The target was a bacterial nucleotide pyrophosphohydrolase.

Target sequence: MMNSIQRKVDRFTTVHELQVSAVVSLLDLVSEVGELCKEYLVETNYGRKENSGKSIRIDNEMGDVVYSLAVVGNCLGVDFEHCLDLALDKYEQRLSAGGHPGSNQVD

Starting minibinder sequence: SEDEEEAVALVEAALEAGASPDEVLAEVGLGAAVYAALIEAAKANGEEALEEKEELEGDLAFLDVFVDESDEMSKQDKRVMRRIIRRYSRYLD

Co-folded model of the target and the binder:
Amino acid sequence: MMNSIQRKVDRFTTVHELQVSAVVSLLDLVSEVGELCKEYLVETNYGRKENSGKSIRIDNEMGDVVYSLAVVGNCLGVDFEHCLDLALDKYEQRLSAGGHPGSNQVD
Amino acid sequence: SEDEEEAVALVEAALEAGASPDEVLAEVGLGAAVYAALIEAAKANGEEALEEKEELEGDLAFLDVFVDESDEMSKQDKRVMRRIIRRYSRYLD
Repeated sequence: MMNSIQRKVDRFTTVHELQVSAVVSLLDLVSEVGELCKEYLVETNYGRKENSGKSIRIDNEMGDVVYSLAVVGNCLGVDFEHCLDLALDKYEQRLSAGGHPGSNQVD
Repeated sequence: SEDEEEAVALVEAALEAGASPDEVLAEVGLGAAVYAALIEAAKANGEEALEEKEELEGDLAFLDVFVDESDEMSKQDKRVMRRIIRRYSRYLD
């Protein structure tokens, strides 16, 4: 847990006694992502209109997703920055070789 | 109700079989997430997802009873699971 977002959330959950199991944290993350997707789709009427309204709701929903993801990362004992670096290195190699960061390039 | 009575029987059978909370929650909770996504996708196409709603209702009834009856789940795990159940129940509208 070296990432500043993860440390902030870990402190919050520790102070307020909000620790959960890894499985429950993963299910919570999935549900929060679903909420973000739903709010975006509702605001844009499923792609049928421009919603030129505020994007403030996106900030709130994104915050919930970031919080939940950090809880998962802390439960699993992973570091977001390290994990992201691994992914970006992988994507960069795929782009150099084939021009796509697709997931079908497994060693 | 009949859905609730069925959920009680299924949950009690799972507990008697020694199913762990992690296994039950992962399987049924992911199932609920899939049906919720299918329901929302159907709305995007102007369609009703009646079968998916029935499946989601069953999953949520099961989860609700399991959370109440499990002795192995922590208080905080139960609290978060109840929030998740409420969240998905709104997809049935």

All structures and effects described here came from computational prediction, not measurement, and may not reflect real binding.

The first candidate carried G to E at position 46, and it was predicted to bind far more loosely than its parent, the starting design. The binder's G46 lay in a loop with no steady target contact, and the mutant could not be placed reliably on the target. Lost contacts did not explain this, but the loop may have needed a backbone shape that glycine adopts most easily.

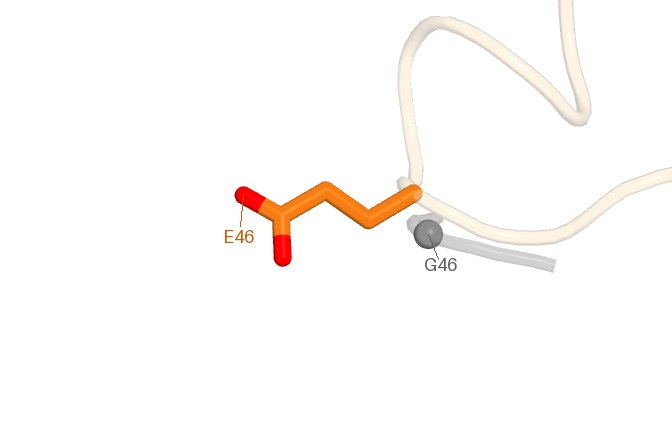
G to E at position 46, with the old side chain gray and the new one orange; target residues, blue in these close-ups, are too distant to appear here. These views use one predicted model apiece and draw its polar contacts as dashes; the text follows the consensus of the predictions, so the two can differ.

M to F at position 81 with R to K at position 83 left the modelled hold on the target far looser. In the binder's fourth helix, M81 had rested against the target's V24 and L27, while R83 formed a salt bridge with its D28. No dependable complex emerged. Lysine kept the charge, so the rigid ring may have been the harder change to accommodate, though neither was tested alone.

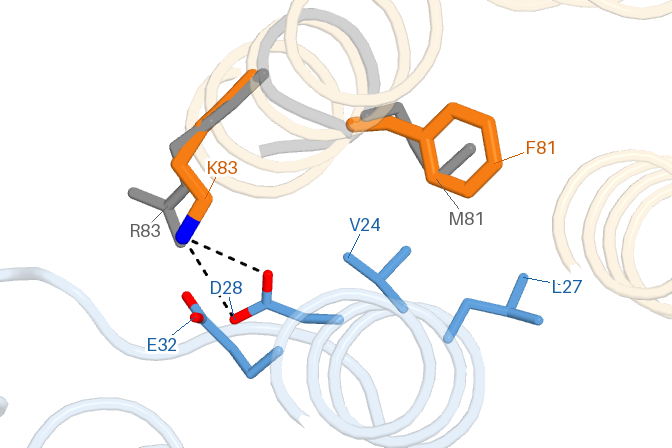
M to F at position 81 and R to K at position 83, with target V24, L27, D28 and E32.

Once Q to N at position 76 and R to D at position 90 were introduced, binding was expected to increase. Q76 had leaned on the target's L18 and V20. The shorter N76 still touched L18 and formed hydrogen bonds to the backbone of E17 and Q19, in a target loop. D90 gave up a salt bridge to the target's E35. Elsewhere, the binder's I84 gained contact with target S31, while its E40, V80 and R87 lost links to target Y46, V20 and D28, respectively. The new hydrogen bonds plausibly outweighed the losses, and this double mutant became the parent.

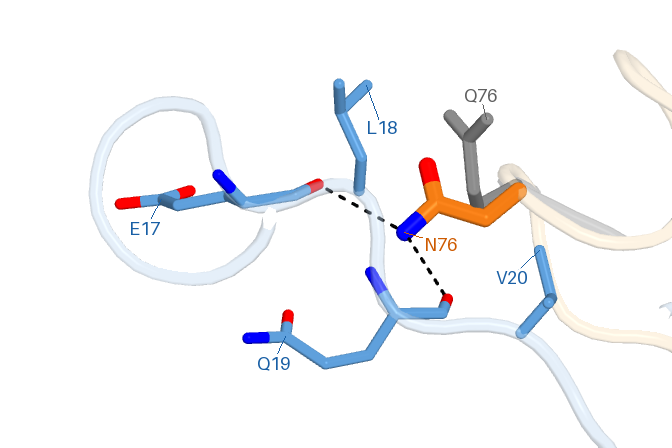
Q to N at position 76, with target E17, L18, Q19 and V20.

E to G at position 40 with K to Y at position 43 was predicted to preserve the parent's affinity. G40 lost the glutamate's contact with the target's K38, and neither residue at 43 engaged the target steadily. The binder's A44 and Y91 also drew away from target Y46 and K38. These contacts apparently contributed little, and the parent was kept.

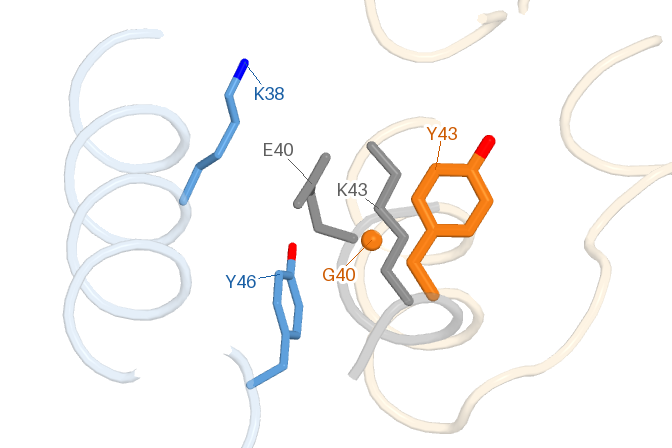
K to Y at position 43 and E to G at position 40, with target K38 and Y46.

The next candidate combined A to F at position 44 with Y to R at position 88, and was a far looser binder in the prediction. A44 had touched the target's Y46, and Y88 had lain against its S31. With the binding mode now uncertain, either crowding at 44 or a charge replacing the ring at 88 could have been responsible.

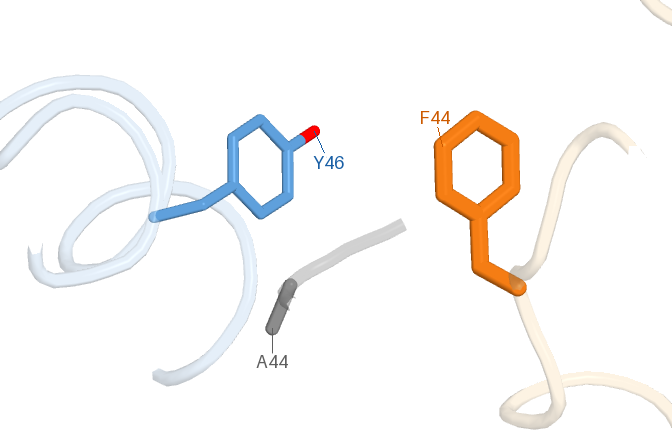
A to F at position 44, laid onto the parent's pose, with target Y46.

E to L at position 40 left the computed hold tighter than the parent's. Glutamate, in the binder's second helix, had touched only the target's K38, whereas leucine lay against both G34 and K38. The binder's A44 also traded target Y46 for L41. A glycine leaves open space on a helix, and the stem of lysine is nonpolar, so leucine probably filled a patch that neither glutamate nor glycine had used well. This candidate became the parent.

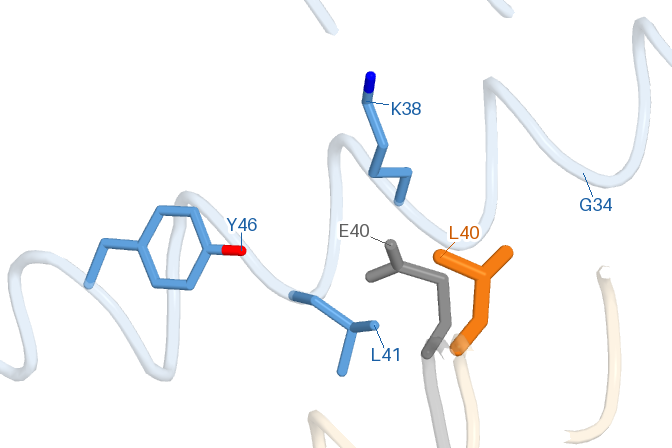
E to L at position 40, with target G34, K38, L41 and Y46.

With A to S at position 37, binding was expected to stay level. Neither side chain at this second-helix position made steady contact with the target, so the added hydroxyl found no partner there. The parent stayed.

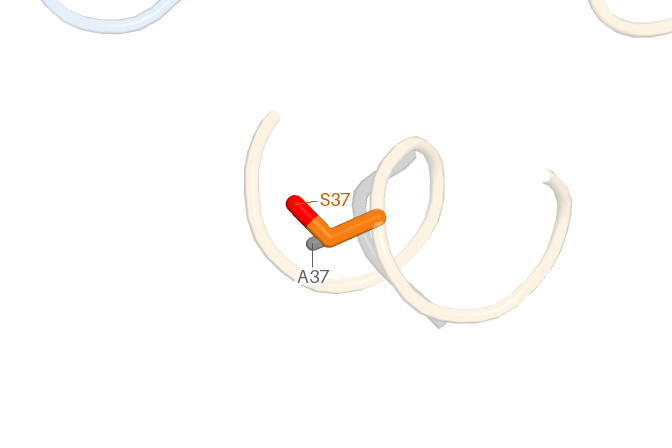
A to S at position 37, with no target residue close enough to draw.

A to E at position 19 was likewise predicted to preserve affinity. This binder loop residue stood clear of the target before and after, and the new charge was not carried forward.

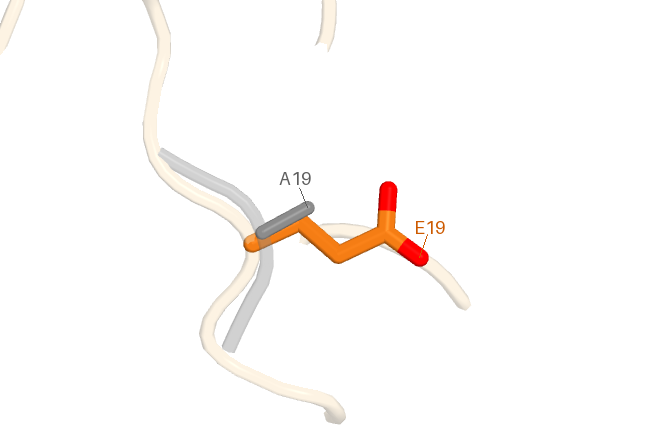
A to E at position 19, with no target residue in range.

When A to L at position 26 and Y to L at position 35 were evaluated together, the candidate was predicted to bind about as tightly as the parent. A26 had only grazed the target's V23, and L26 settled against it, while position 35 made no steady contact either way. The added nonpolar contact brought no net gain in this pairing, and neither mutation was kept.

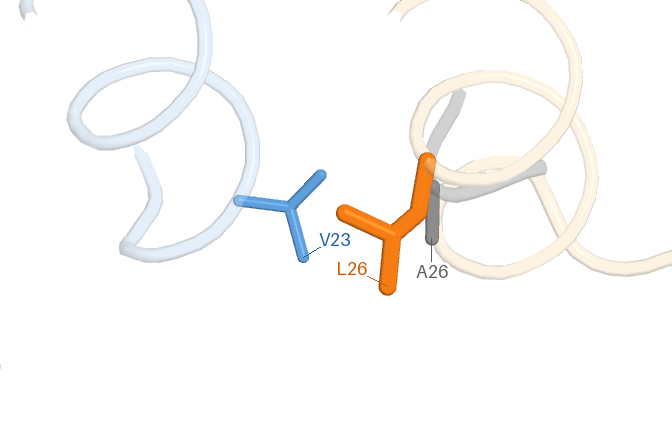
A to L at position 26, with target V23.

V to I at position 80 with R to Y at position 87 left the predicted hold far looser. V80 had sat against the target's V24 and D28. R87 had hydrogen-bonded to its S31 and formed salt bridges with E32 and E35. The mutant found no convincing placement. Tyrosine could not replace the positive charge facing those acids, a likely cause, although the bulkier I80 may also have contributed.

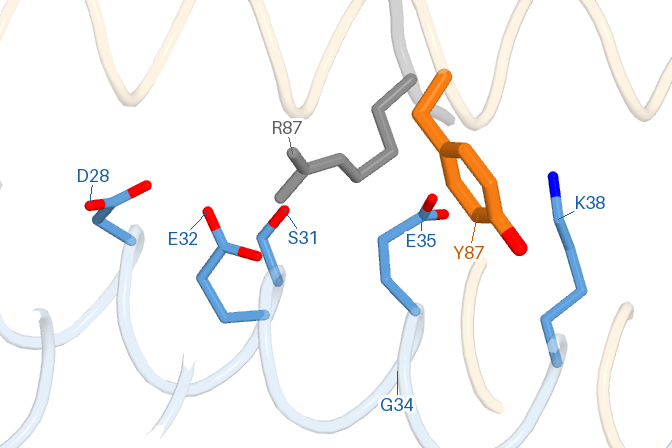
R to Y at position 87, laid onto the parent's pose, with target D28, S31, E32, G34, E35 and K38.

Once D to E at position 22 and R to N at position 83 were considered, binding was expected to stay level. E22 kept the contact with target V23, but N83 lost the salt bridge to target D28. The binder's R87 switched a salt bridge from E35 to D28, and its Y91 gained a hydrogen bond to the backbone of target G34. This rearrangement may have compensated, and the parent was retained.

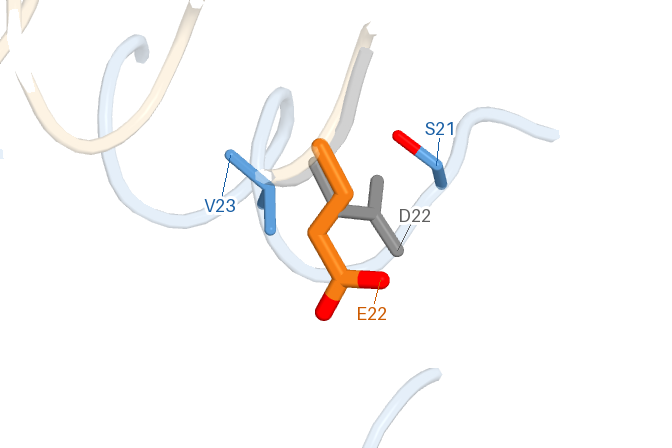
D to E at position 22, with target S21 and V23.

D to N at position 93, compared with the parent, was predicted to preserve affinity. It removed a charge from the binder's C-terminal residue, which had no steady target contact in either form, and it was not adopted.

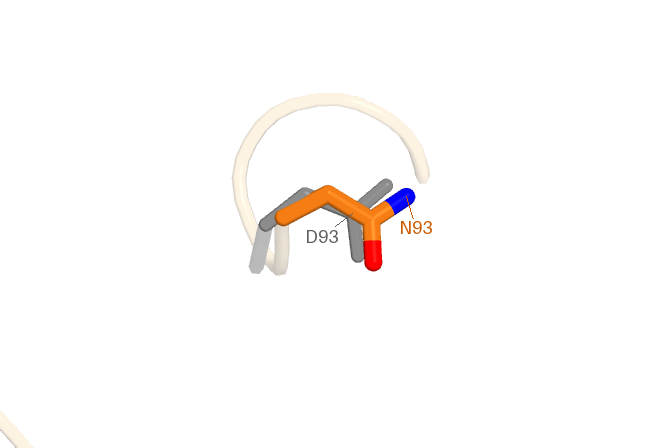
D to N at position 93, with no target residue nearby.

The candidate with N to G at position 76 was modelled as a far looser binder. Glycine removed the amide that had bonded to the backbone of target E17 and Q19, along with the contact to L18, and no reliable complex was obtained. This single mutation suggested that the side chain anchored the binder, though glycine may also have weakened the helix.

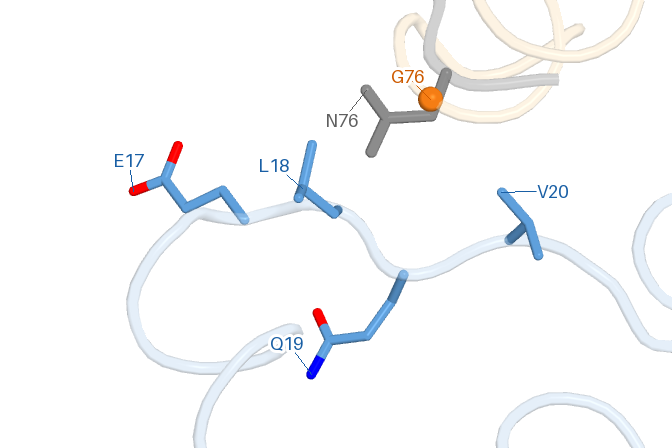
N to G at position 76, with target E17, L18, Q19 and V20.

A to L at position 26, now with L to P at position 50, left the expected hold tighter. L26 again made fuller contact with the target's V23, while position 50, in the binder's third helix, had no steady contact before or after. Since L26 had brought no gain alongside L35, it could not take the credit alone. Proline may have adjusted the fold, or L35 may have masked a benefit earlier; the contacts did not settle it. Both mutations entered the parent.

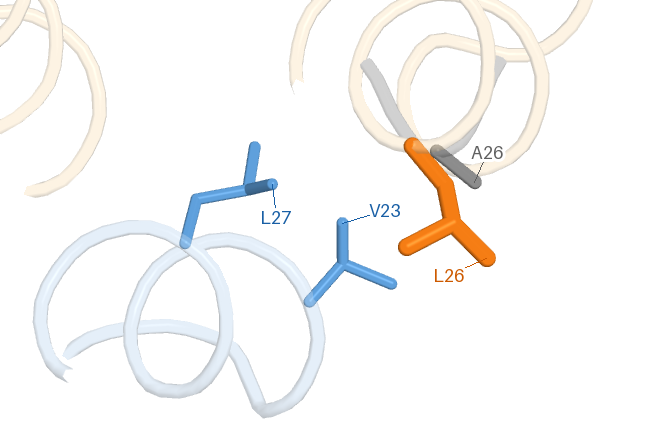
A to L at position 26, with target V23 and L27.

When D to N at position 93 was tried on this new parent, binding was again expected to stay level. The terminus still did not engage the target, and aspartate remained.

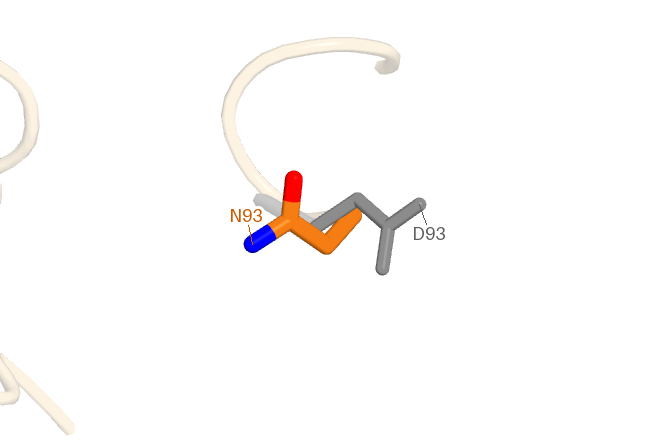
D to N at position 93, with no target residue close enough to show.

V to K at position 8 with N to R at position 45 was predicted to preserve affinity. These positions, in the binder's first and second helices, made no steady target contact with or without the positive charges, and the parent stood.

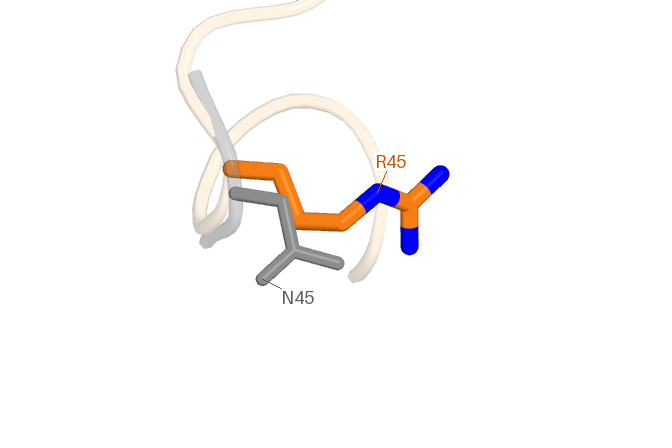
N to R at position 45, with no target residue within reach.

The best design carried L26, L40, P50, N76 and D90. It had a confidently modelled interface and was predicted to bind far more tightly than the start.

Final sequence: SEDEEEAVALVEAALEAGASPDEVLLEVGLGAAVYAALILAAKANGEEAPEEKEELEGDLAFLDVFVDESDEMSKNDKRVMRRIIRRYSDYLD

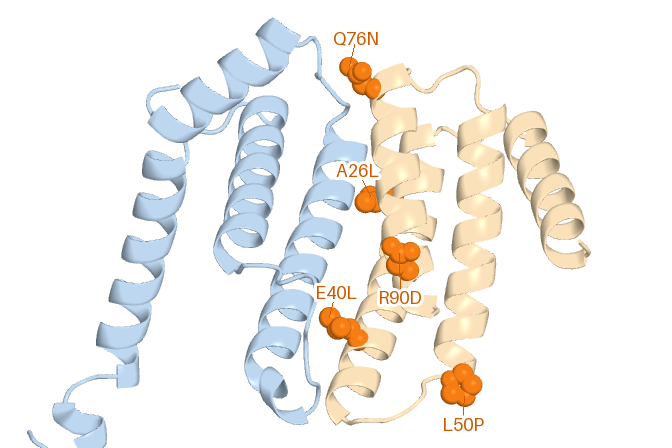
The final complex, with the target pale blue, the binder pale orange and the side chains that differ from the start as orange spheres.

The predictions favored a binder that covered the target's helical face with its second and fourth helices. Nonpolar side chains carried much of the contact: L26, L30, V80, M81 and I84 against the target's V23, V24 and L27, and L40 and A44 around its C37, K38 and L41. Polar positions needed specific partners, with N76 bonding to the target's loop backbone, D77 to its S21, and R87 to its S31, E32 and E35. The binder's Y88 and Y91 added rings against target S31 and K38, while the salt bridges from positions 83 and 90 appeared dispensable.

The predictions argued against replacing the binder's G46 with glutamate or its N76 with glycine. They also disfavored the pairs F81 with K83, F44 with R88, and I80 with Y87, each of which put a new aromatic ring at an existing contact. Changing charges away from the interface generally brought no predicted gain.